# Binder variants at a helical site on a DUF86 protein

A lone phenylalanine, the only aromatic residue in a largely helical site rich in acidic side chains, marked the surface studied here. The target was a DUF86 domain-containing protein from the Patescibacteria group. All structures and binding outcomes described below were computed, and none was measured.

Target sequence: MNRDDAYLAYMRDAIRKIEQFTAGTDVNSFARDEKTQSAVMLQLMLIGEMAKKLFETTKASFKLPWKEIAGFRDRVIHDYYDMDLDIIWDTVREDIPALKEVLGQANA

Starting minibinder, 77 residues: SKVRILFAIRLILQELLKAVGKGGTQESEIKALAKEFKDQIIKAAGEPPLKKIAEDYFEKNKDKIIAALRRALAASQ

Predicted starting complex, target first:
């Protein structure tokens, strides 16, 4: 397993953790749960960090918006206490499943 | 792709909310700012299939976007 295979595995693991952390929750319970908010934001930052570390040849293997994924990580770090929680929640519910699907299908 | 548009929407909206939170925005400007957001995500989408996704996203989420802008405005005061 090369370096980038490890980074891809870390991204998939972060996705799995986000799904576990938010299972059975809604936006209202998420908004009241600062521990889960922090855990989710960490995993989102890790996804973007792994995306930044991939070689260009690996990035070319996936139809993913690598710049936007890395940019979102930068936003979370720089705006951590100013991030709108609905943006985080929508990322978890819409963007993460879409990302998971592409990462699961990328070996075509 | 849908992943690209979704992440672009998050980035554009967060930047707008940050700008509103810095102050200087009036309640009367909120609907115009929502329209600017719509125009920005459509422009970021680029090509017609993705433009449609961005347009549909805005129409489906318009009330949430206005609410987020109002929260940022309230936080600036």
């Amino acid at each position: 397993m090369n370096r980038d295979d490890a980074y891809l595995a870390y991204m998939r693991d972060a996705i799995r953790k986000i799904e576990q952390f938010t299972a059975g929750t809604d936006v209202n319970s998420f908004a009241r749960d600062e521990k889960t908010q922090s855990a989710v934001m960490l995993q989102l930052m890790l996804i973007g960090e792994m995306a930044k570390k991939l070689f260009e040849t690996t990035k070319a293997s996936f139809k993913l918006p690598w710049k936007e994924i890395a940019g979102f990580r930068d936003r979370v770090i720089h705006d951590y206490y100013d991030m709108d929680l609905d943006i985080i929640w929508d990322t978890v519910r819409e963007d993460i499943p879409a990302l998971k699907e592409v990462l699961g299908q990328a070996n075509a | 792709s849908k992943v690209r548009i979704l992440f672009a929407i998050r980035l554009i909206l967060q930047e707008l909310l940050k700008a509103v939170g810095k102050g200087g925005t009036q309640e009367s400007e909120i609907k115009a700012l929502a329209k600017e957001f719509k125009d920005q995500i459509i422009k970021a989408a680029g090509e017609p299939p993705l433009k449609k996704i961005a347009e549909d996203y805005f129409e489906k989420n318009k009330d949430k976007i206005i609410a987020a802008l109002r929260r940022a405005l309230a936080a600036s005061q």

The binder's first helix lay across target Phe72, reaching from the target's Leu64 and Pro65 to its Asp79 and Asp84, while the third helix supplied salt bridges. Each mutant was made from, and compared with, the baseline, meaning the best design up to that point.

## F7D

F7D, in the first helix, was expected to hurt binding severely. Binder Phe7 had rested against target Glu68, Ile69, Phe72 and Asp95, and the mutant could not be placed reliably. Aspartate probably sacrificed nonpolar packing while bringing negative charge between two target acids.

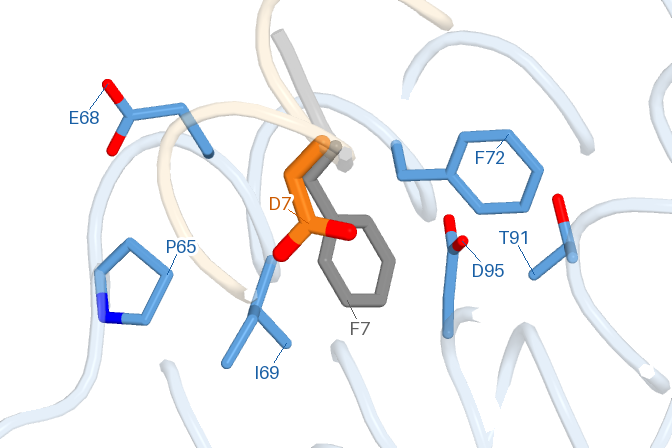
F7D near target Glu68, Phe72 and Asp95, with the old side chain gray, the new one orange and target residues blue. In every panel, a dashed line is a polar contact in that particular model; the description keeps to bonds found in a majority of the models.

## V3I+L13G+K64D

A large loss was predicted for V3I+L13G+K64D, whose binding mode was uncertain. Binder Val3 had contacted target Leu64, Pro65 and Ala98, Leu13 had met target Ile87, and Lys64 had paired with target Asp90. Added bulk, a helix-loosening glycine or charge reversal could each have contributed.

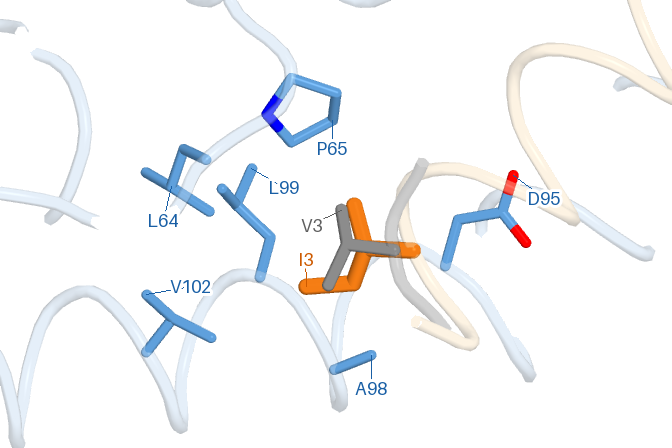
V3I beside target Leu64, Pro65 and Ala98.

## Y57H

The third-helix replacement Y57H was expected to hurt greatly and gave no dependable complex. Binder Tyr57 had only grazed target Asp90 and Glu94, so its interface contacts did not explain the loss.

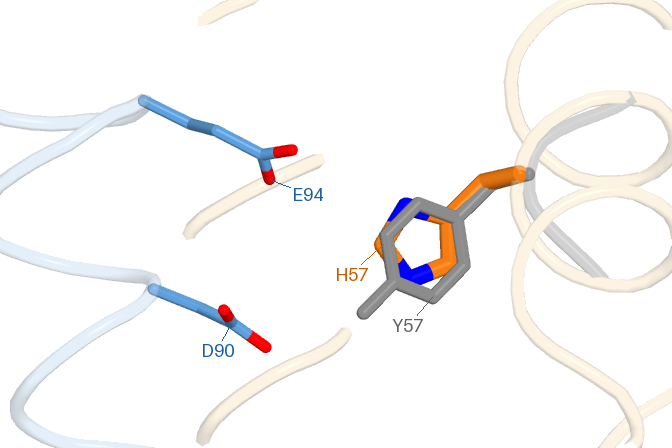
Y57H near target Asp90 and Glu94.

## L11K+L13I+K64R

Predicted binding fell sharply with L11K+L13I+K64R, and no clear pose emerged. Binder Leu11 had covered target Glu68, Gly71 and Phe72, where a charge may be hard to bury. The milder replacements, facing target Ile87 and Asp90, could also have played a part.

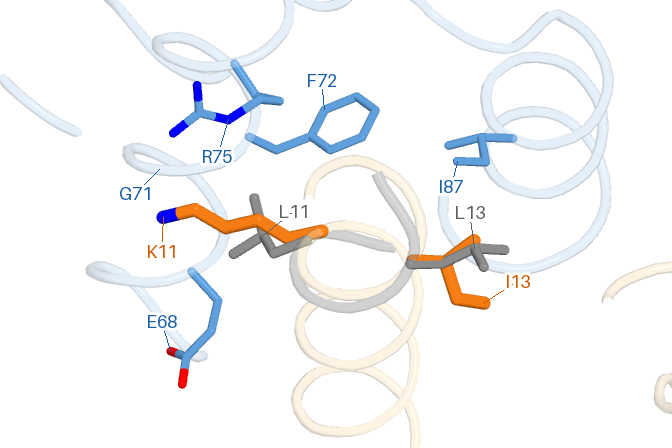
L11K and L13I with target Glu68, Phe72 and Ile87.

## R71N

R71N was expected to hurt badly. From the third helix, binder Arg71 had formed salt bridges with target Asp84 and Asp86. The mutant's placement was unresolved, but a short, neutral asparagine presumably lacked the reach and charge to hold that pair.

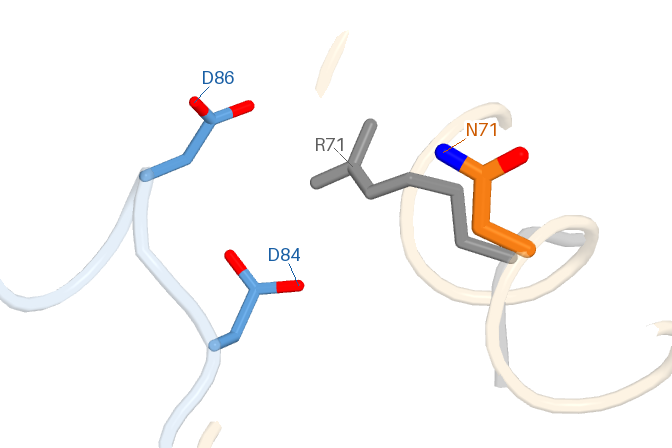
R71N opposite target Asp84 and Asp86.

## F7Y

With F7Y, modelled binding was far poorer and the pose unreliable. Tyrosine kept the binder's ring and added only a hydroxyl, suggesting that the space beside target Ile69 and Phe72 tolerated little extra length or polarity.

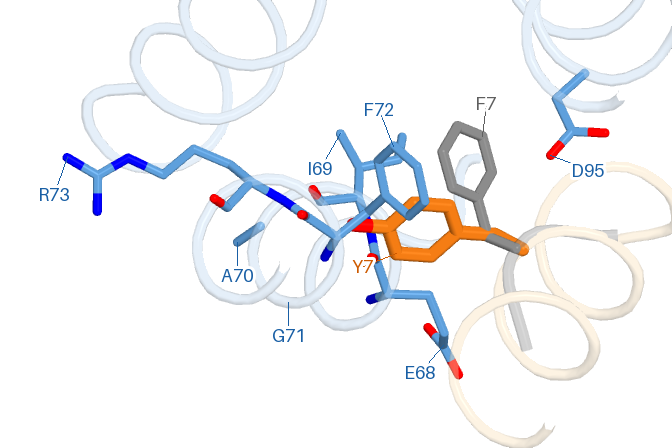
F7Y among target Glu68, Ile69 and Phe72.

## Q14N

Q14N was expected to help greatly and became the baseline. In the first helix, binder Gln14 had lain against target Arg75, Met83 and Ile87 and hydrogen-bonded to the backbone of Asp82 and Asp84. The shorter Asn14 bonded to target Asp79 instead, while binder Leu11 lost contact with target Gly71. This exchange did not readily explain so large a gain.

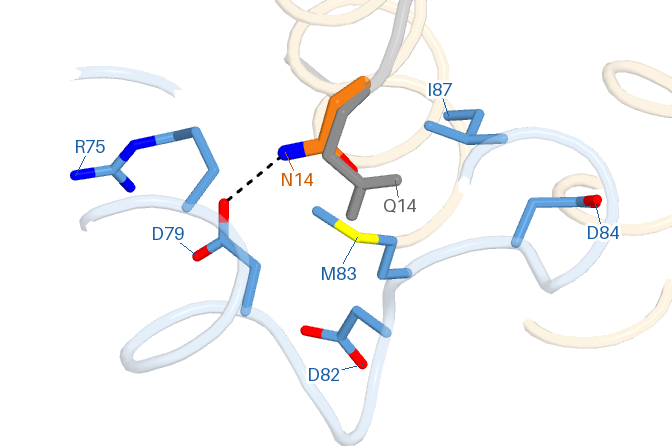
Q14N with target Arg75, Asp79, Asp82 and Asp84.

## R4M

On the Asn14 baseline, R4M was expected to hurt severely. Binder Arg4, early in the first helix, had leaned on target Pro65 and Glu68. The mutant yielded no trustworthy arrangement, leaving the cause unclear.

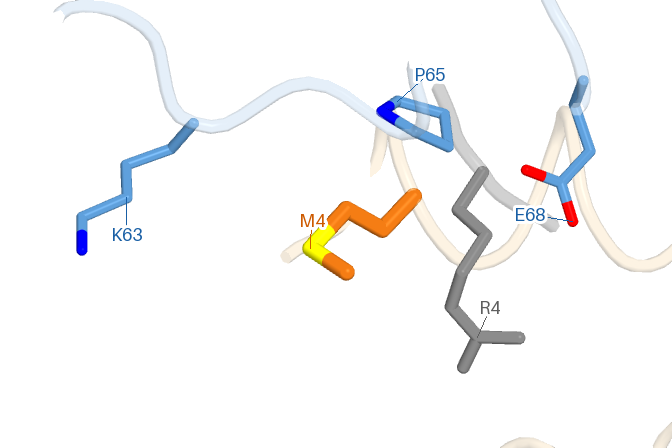
R4M near target Lys63, Pro65 and Glu68.

## E15G+A68S+R71V

E15G+A68S+R71V brought a steep predicted decline and no settled pose. Binder Glu15 had sat near the like-charged target Asp79, and Ala68 had brushed target Asp84. Removing Arg71's bridges to target Asp84 and Asp86 was a plausible cause, given R71N, but was not isolated here.

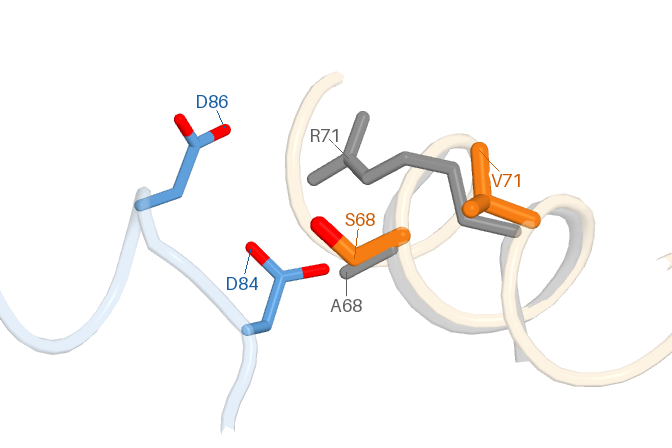
R71V and A68S beside target Asp84 and Asp86.

## L11I+N14Q+E15D

Together, L11I+N14Q+E15D were expected to help, and all were carried forward. Binder Ile11 kept leucine's contacts with target Glu68, Phe72 and Arg75 and added Gly71. Gln14 recovered its earlier packing and backbone hydrogen bonds. Asp15 formed a salt bridge with target Arg75, though it remained near Asp79, and binder Lys18 no longer lay close to that arginine's like charge. A better fit around Arg75 may have mattered, but no single replacement could be credited.

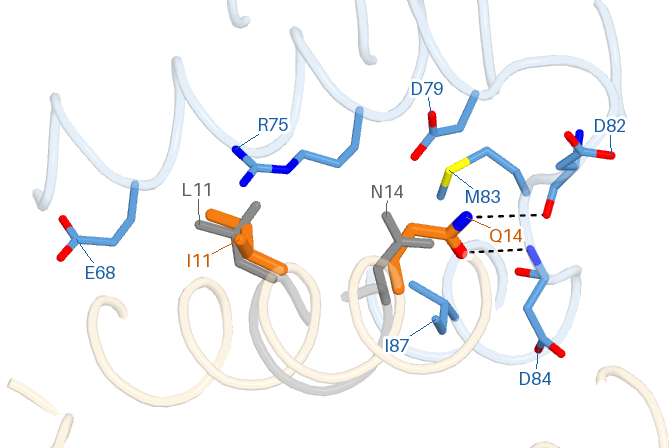
N14Q and L11I with target Glu68, Arg75, Met83 and Ile87.

## G21K

G21K left predicted binding about the same and was not retained. Binder Gly21 had made no lasting target contact, whereas lysine hydrogen-bonded to the backbone of target Asp82. At the interface edge, such a bond may gain little over bonding to water.

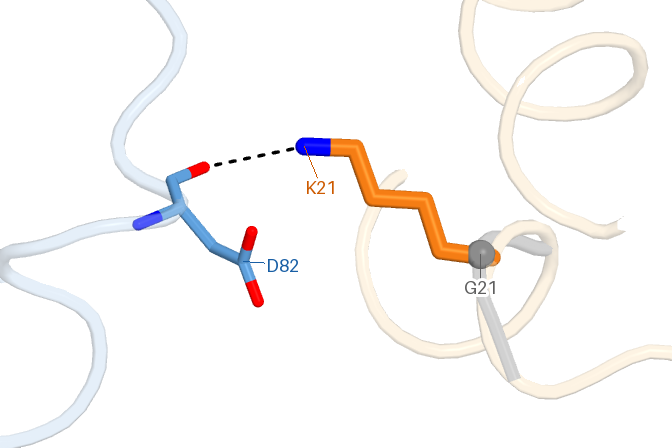
G21K near target Asp82.

## K64T

The replacement K64T was expected to hurt. Binder Lys64 had formed a salt bridge from the third helix to target Asp90, but threonine merely skimmed target Asp86. A long, positive side chain apparently suited this acidic stretch better.

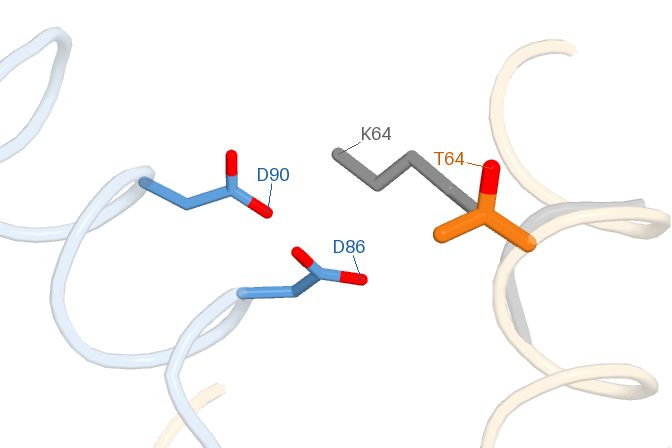
K64T opposite target Asp86 and Asp90.

## R4M

On the baseline carrying Ile11, Gln14 and Asp15, R4M was expected to help and was kept. Binder Arg4 had contacted target Pro65 and Glu68; methionine settled along the target loop of Lys63, Leu64 and Pro65, while binder Val3 lost touch with Pro65. A flexible, nonpolar chain may suit that loop, but the earlier, opposite result implied a dependence on binder positions 11, 14 or 15.

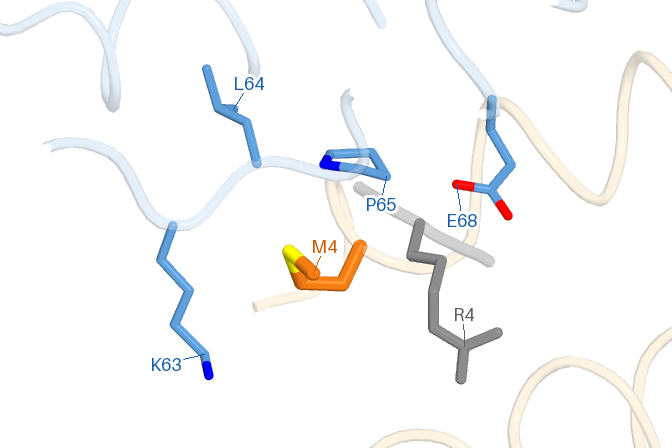
R4M with target Lys63, Leu64, Pro65 and Glu68.

## L17V

L17V made little predicted difference, so the baseline stood. Binder Leu17 had rested on target Asp84, whereas the smaller valine only brushed Asp84 and Ile87. Binder Gln14 also lost a hydrogen bond that it made to target Asp79 in the baseline. Neither contact appeared decisive.

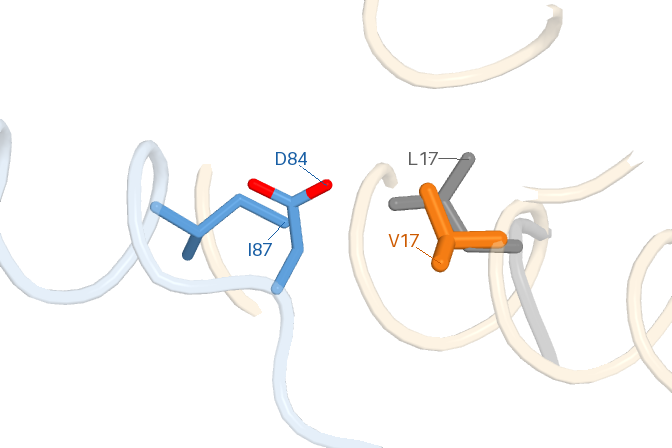
L17V beside target Asp84 and Ile87.

## F7H

F7H was expected to hurt greatly, and its complex was poorly defined. Although aromatic, histidine is smaller and more polar than phenylalanine, and it probably could not reproduce the binder's packing against target Ile69 and Phe72.

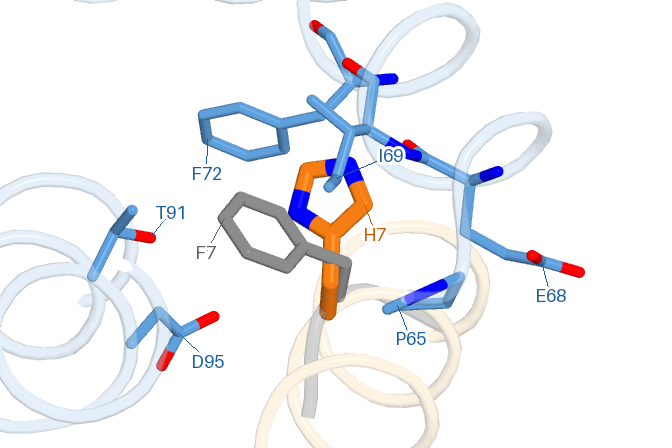
F7H among target Ile69, Phe72 and Asp95.

## V3N

For V3N, the predicted loss was large and the pose uncertain. Binder Val3 had nestled against target Leu64 and Ala98, nonpolar side chains that would presumably offer an amide little in return for shedding water.

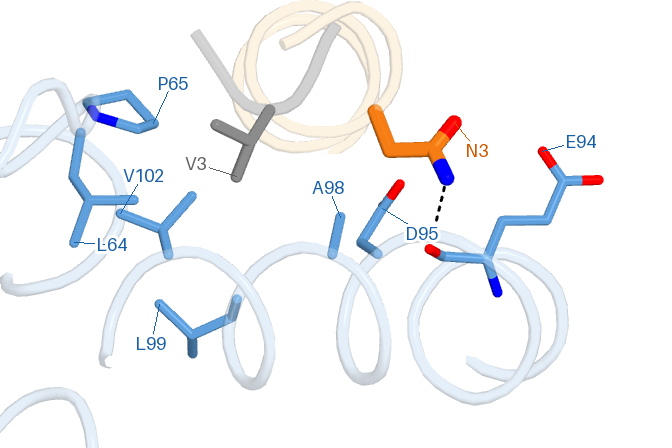
V3N near target Leu64, Ala98 and Val102.

## M4L+F7V+R10K

M4L+F7V+R10K was expected to hurt severely and left no credible placement. Besides altering the binder's Met4 and Phe7, it removed Arg10, which had lain against target Phe72, Ile87 and Asp90 and formed salt bridges with Glu94 and Asp95. Lysine kept the charge without arginine's broad bonding group, although losing Phe7 alone might have sufficed.

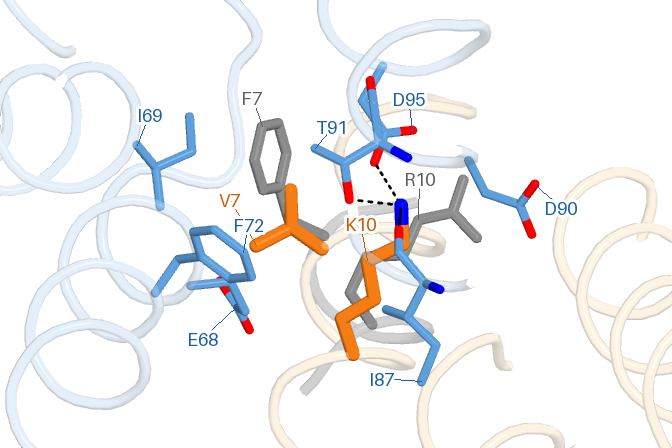
R10K and F7V with target Ile69, Phe72, Asp90 and Asp95.

## A68S

A68S was expected neither to help nor to hurt appreciably and was not adopted. Binder Ala68 had grazed target Asp84, and serine lightly touched both Asp84 and Asp86, consistent with a peripheral position that accepted either small residue.

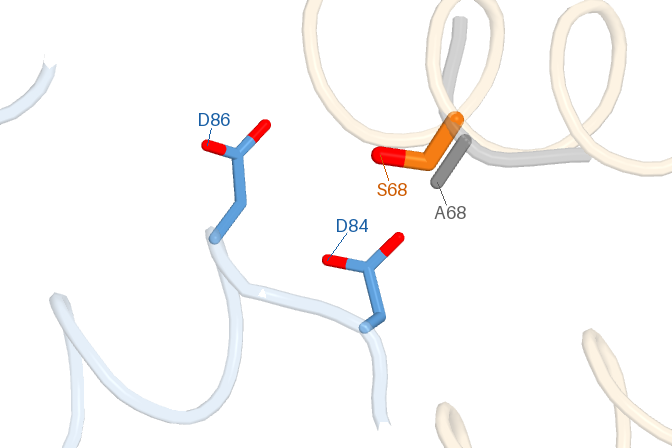
A68S beside target Asp84 and Asp86.

## L13Q+Q14R+P49Y

L13Q+Q14R+P49Y was expected to hurt. Binder Gln13 preserved the contact with target Ile87, and Tyr49 just reached target Lys63, where proline had made no steady contact. Arg14 formed a salt bridge with target Asp79, but lost glutamine's backbone hydrogen bonds and approached the positive target Arg75. Those costs may have outweighed the gains, including a bridge from binder Lys18 to target Asp82, though the replacements were not tested separately.

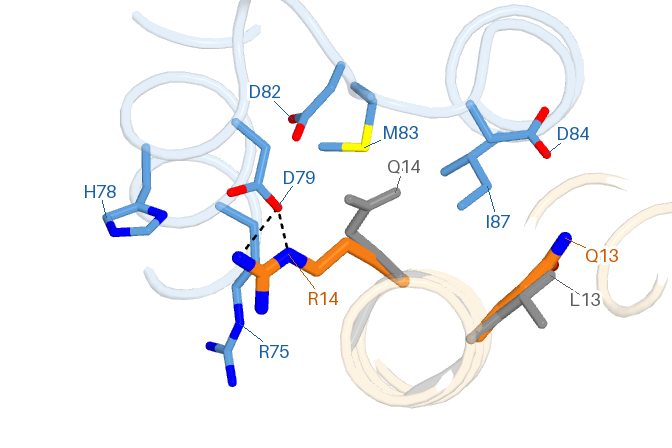
Q14R and L13Q with target Arg75, Asp79, Met83 and Ile87.

## R4M+L11I+E15D

The best design overall differed from the start by R4M+L11I+E15D. It was predicted to bind far better, with a confidently modelled interface.

Final sequence: SKVMILFAIRIILQDLLKAVGKGGTQESEIKALAKEFKDQIIKAAGEPPLKKIAEDYFEKNKDKIIAALRRALAASQ

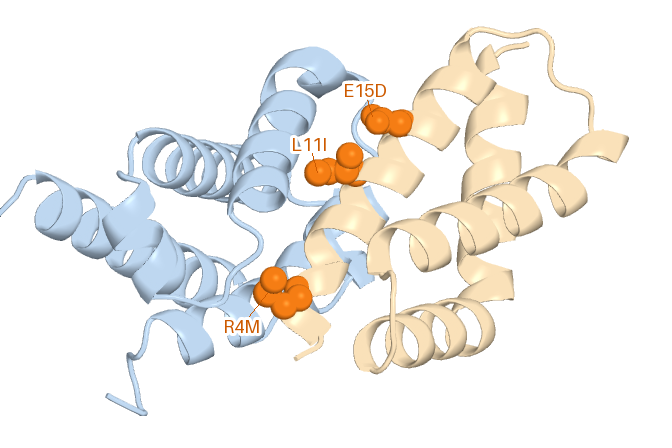
The whole final complex, with the target pale blue, the binder pale orange and the R4M, L11I and E15D side chains as orange spheres.

## What the target wanted from a binder

The predictions favored a first helix with a nonpolar face: Val3 against target Leu64 and Ala98, Phe7 against target Ile69 and Phe72, and an aliphatic residue at position 11. Met4 suited the target loop only in the background with Ile11, Gln14 and Asp15. At binder position 14 a neutral amide was favored, asparagine in the starting context and glutamine alongside Ile11 and Asp15, the last of which paired with target Arg75.

Around that core, the preferred designs presented long, positive side chains to the target's acids: Arg10 to Glu94 and Asp95, Lys64 to Asp90, and Arg71 to Asp84 and Asp86. Arg10 was never varied alone, so its role was less certain. Binder positions 17, 21 and 68 tolerated the single replacements tried. The predictions argued against replacing Phe7 even with tyrosine or histidine, making position 3 polar, removing the third helix's salt bridges, or assuming that a residue with few target contacts, such as Tyr57, was free to change.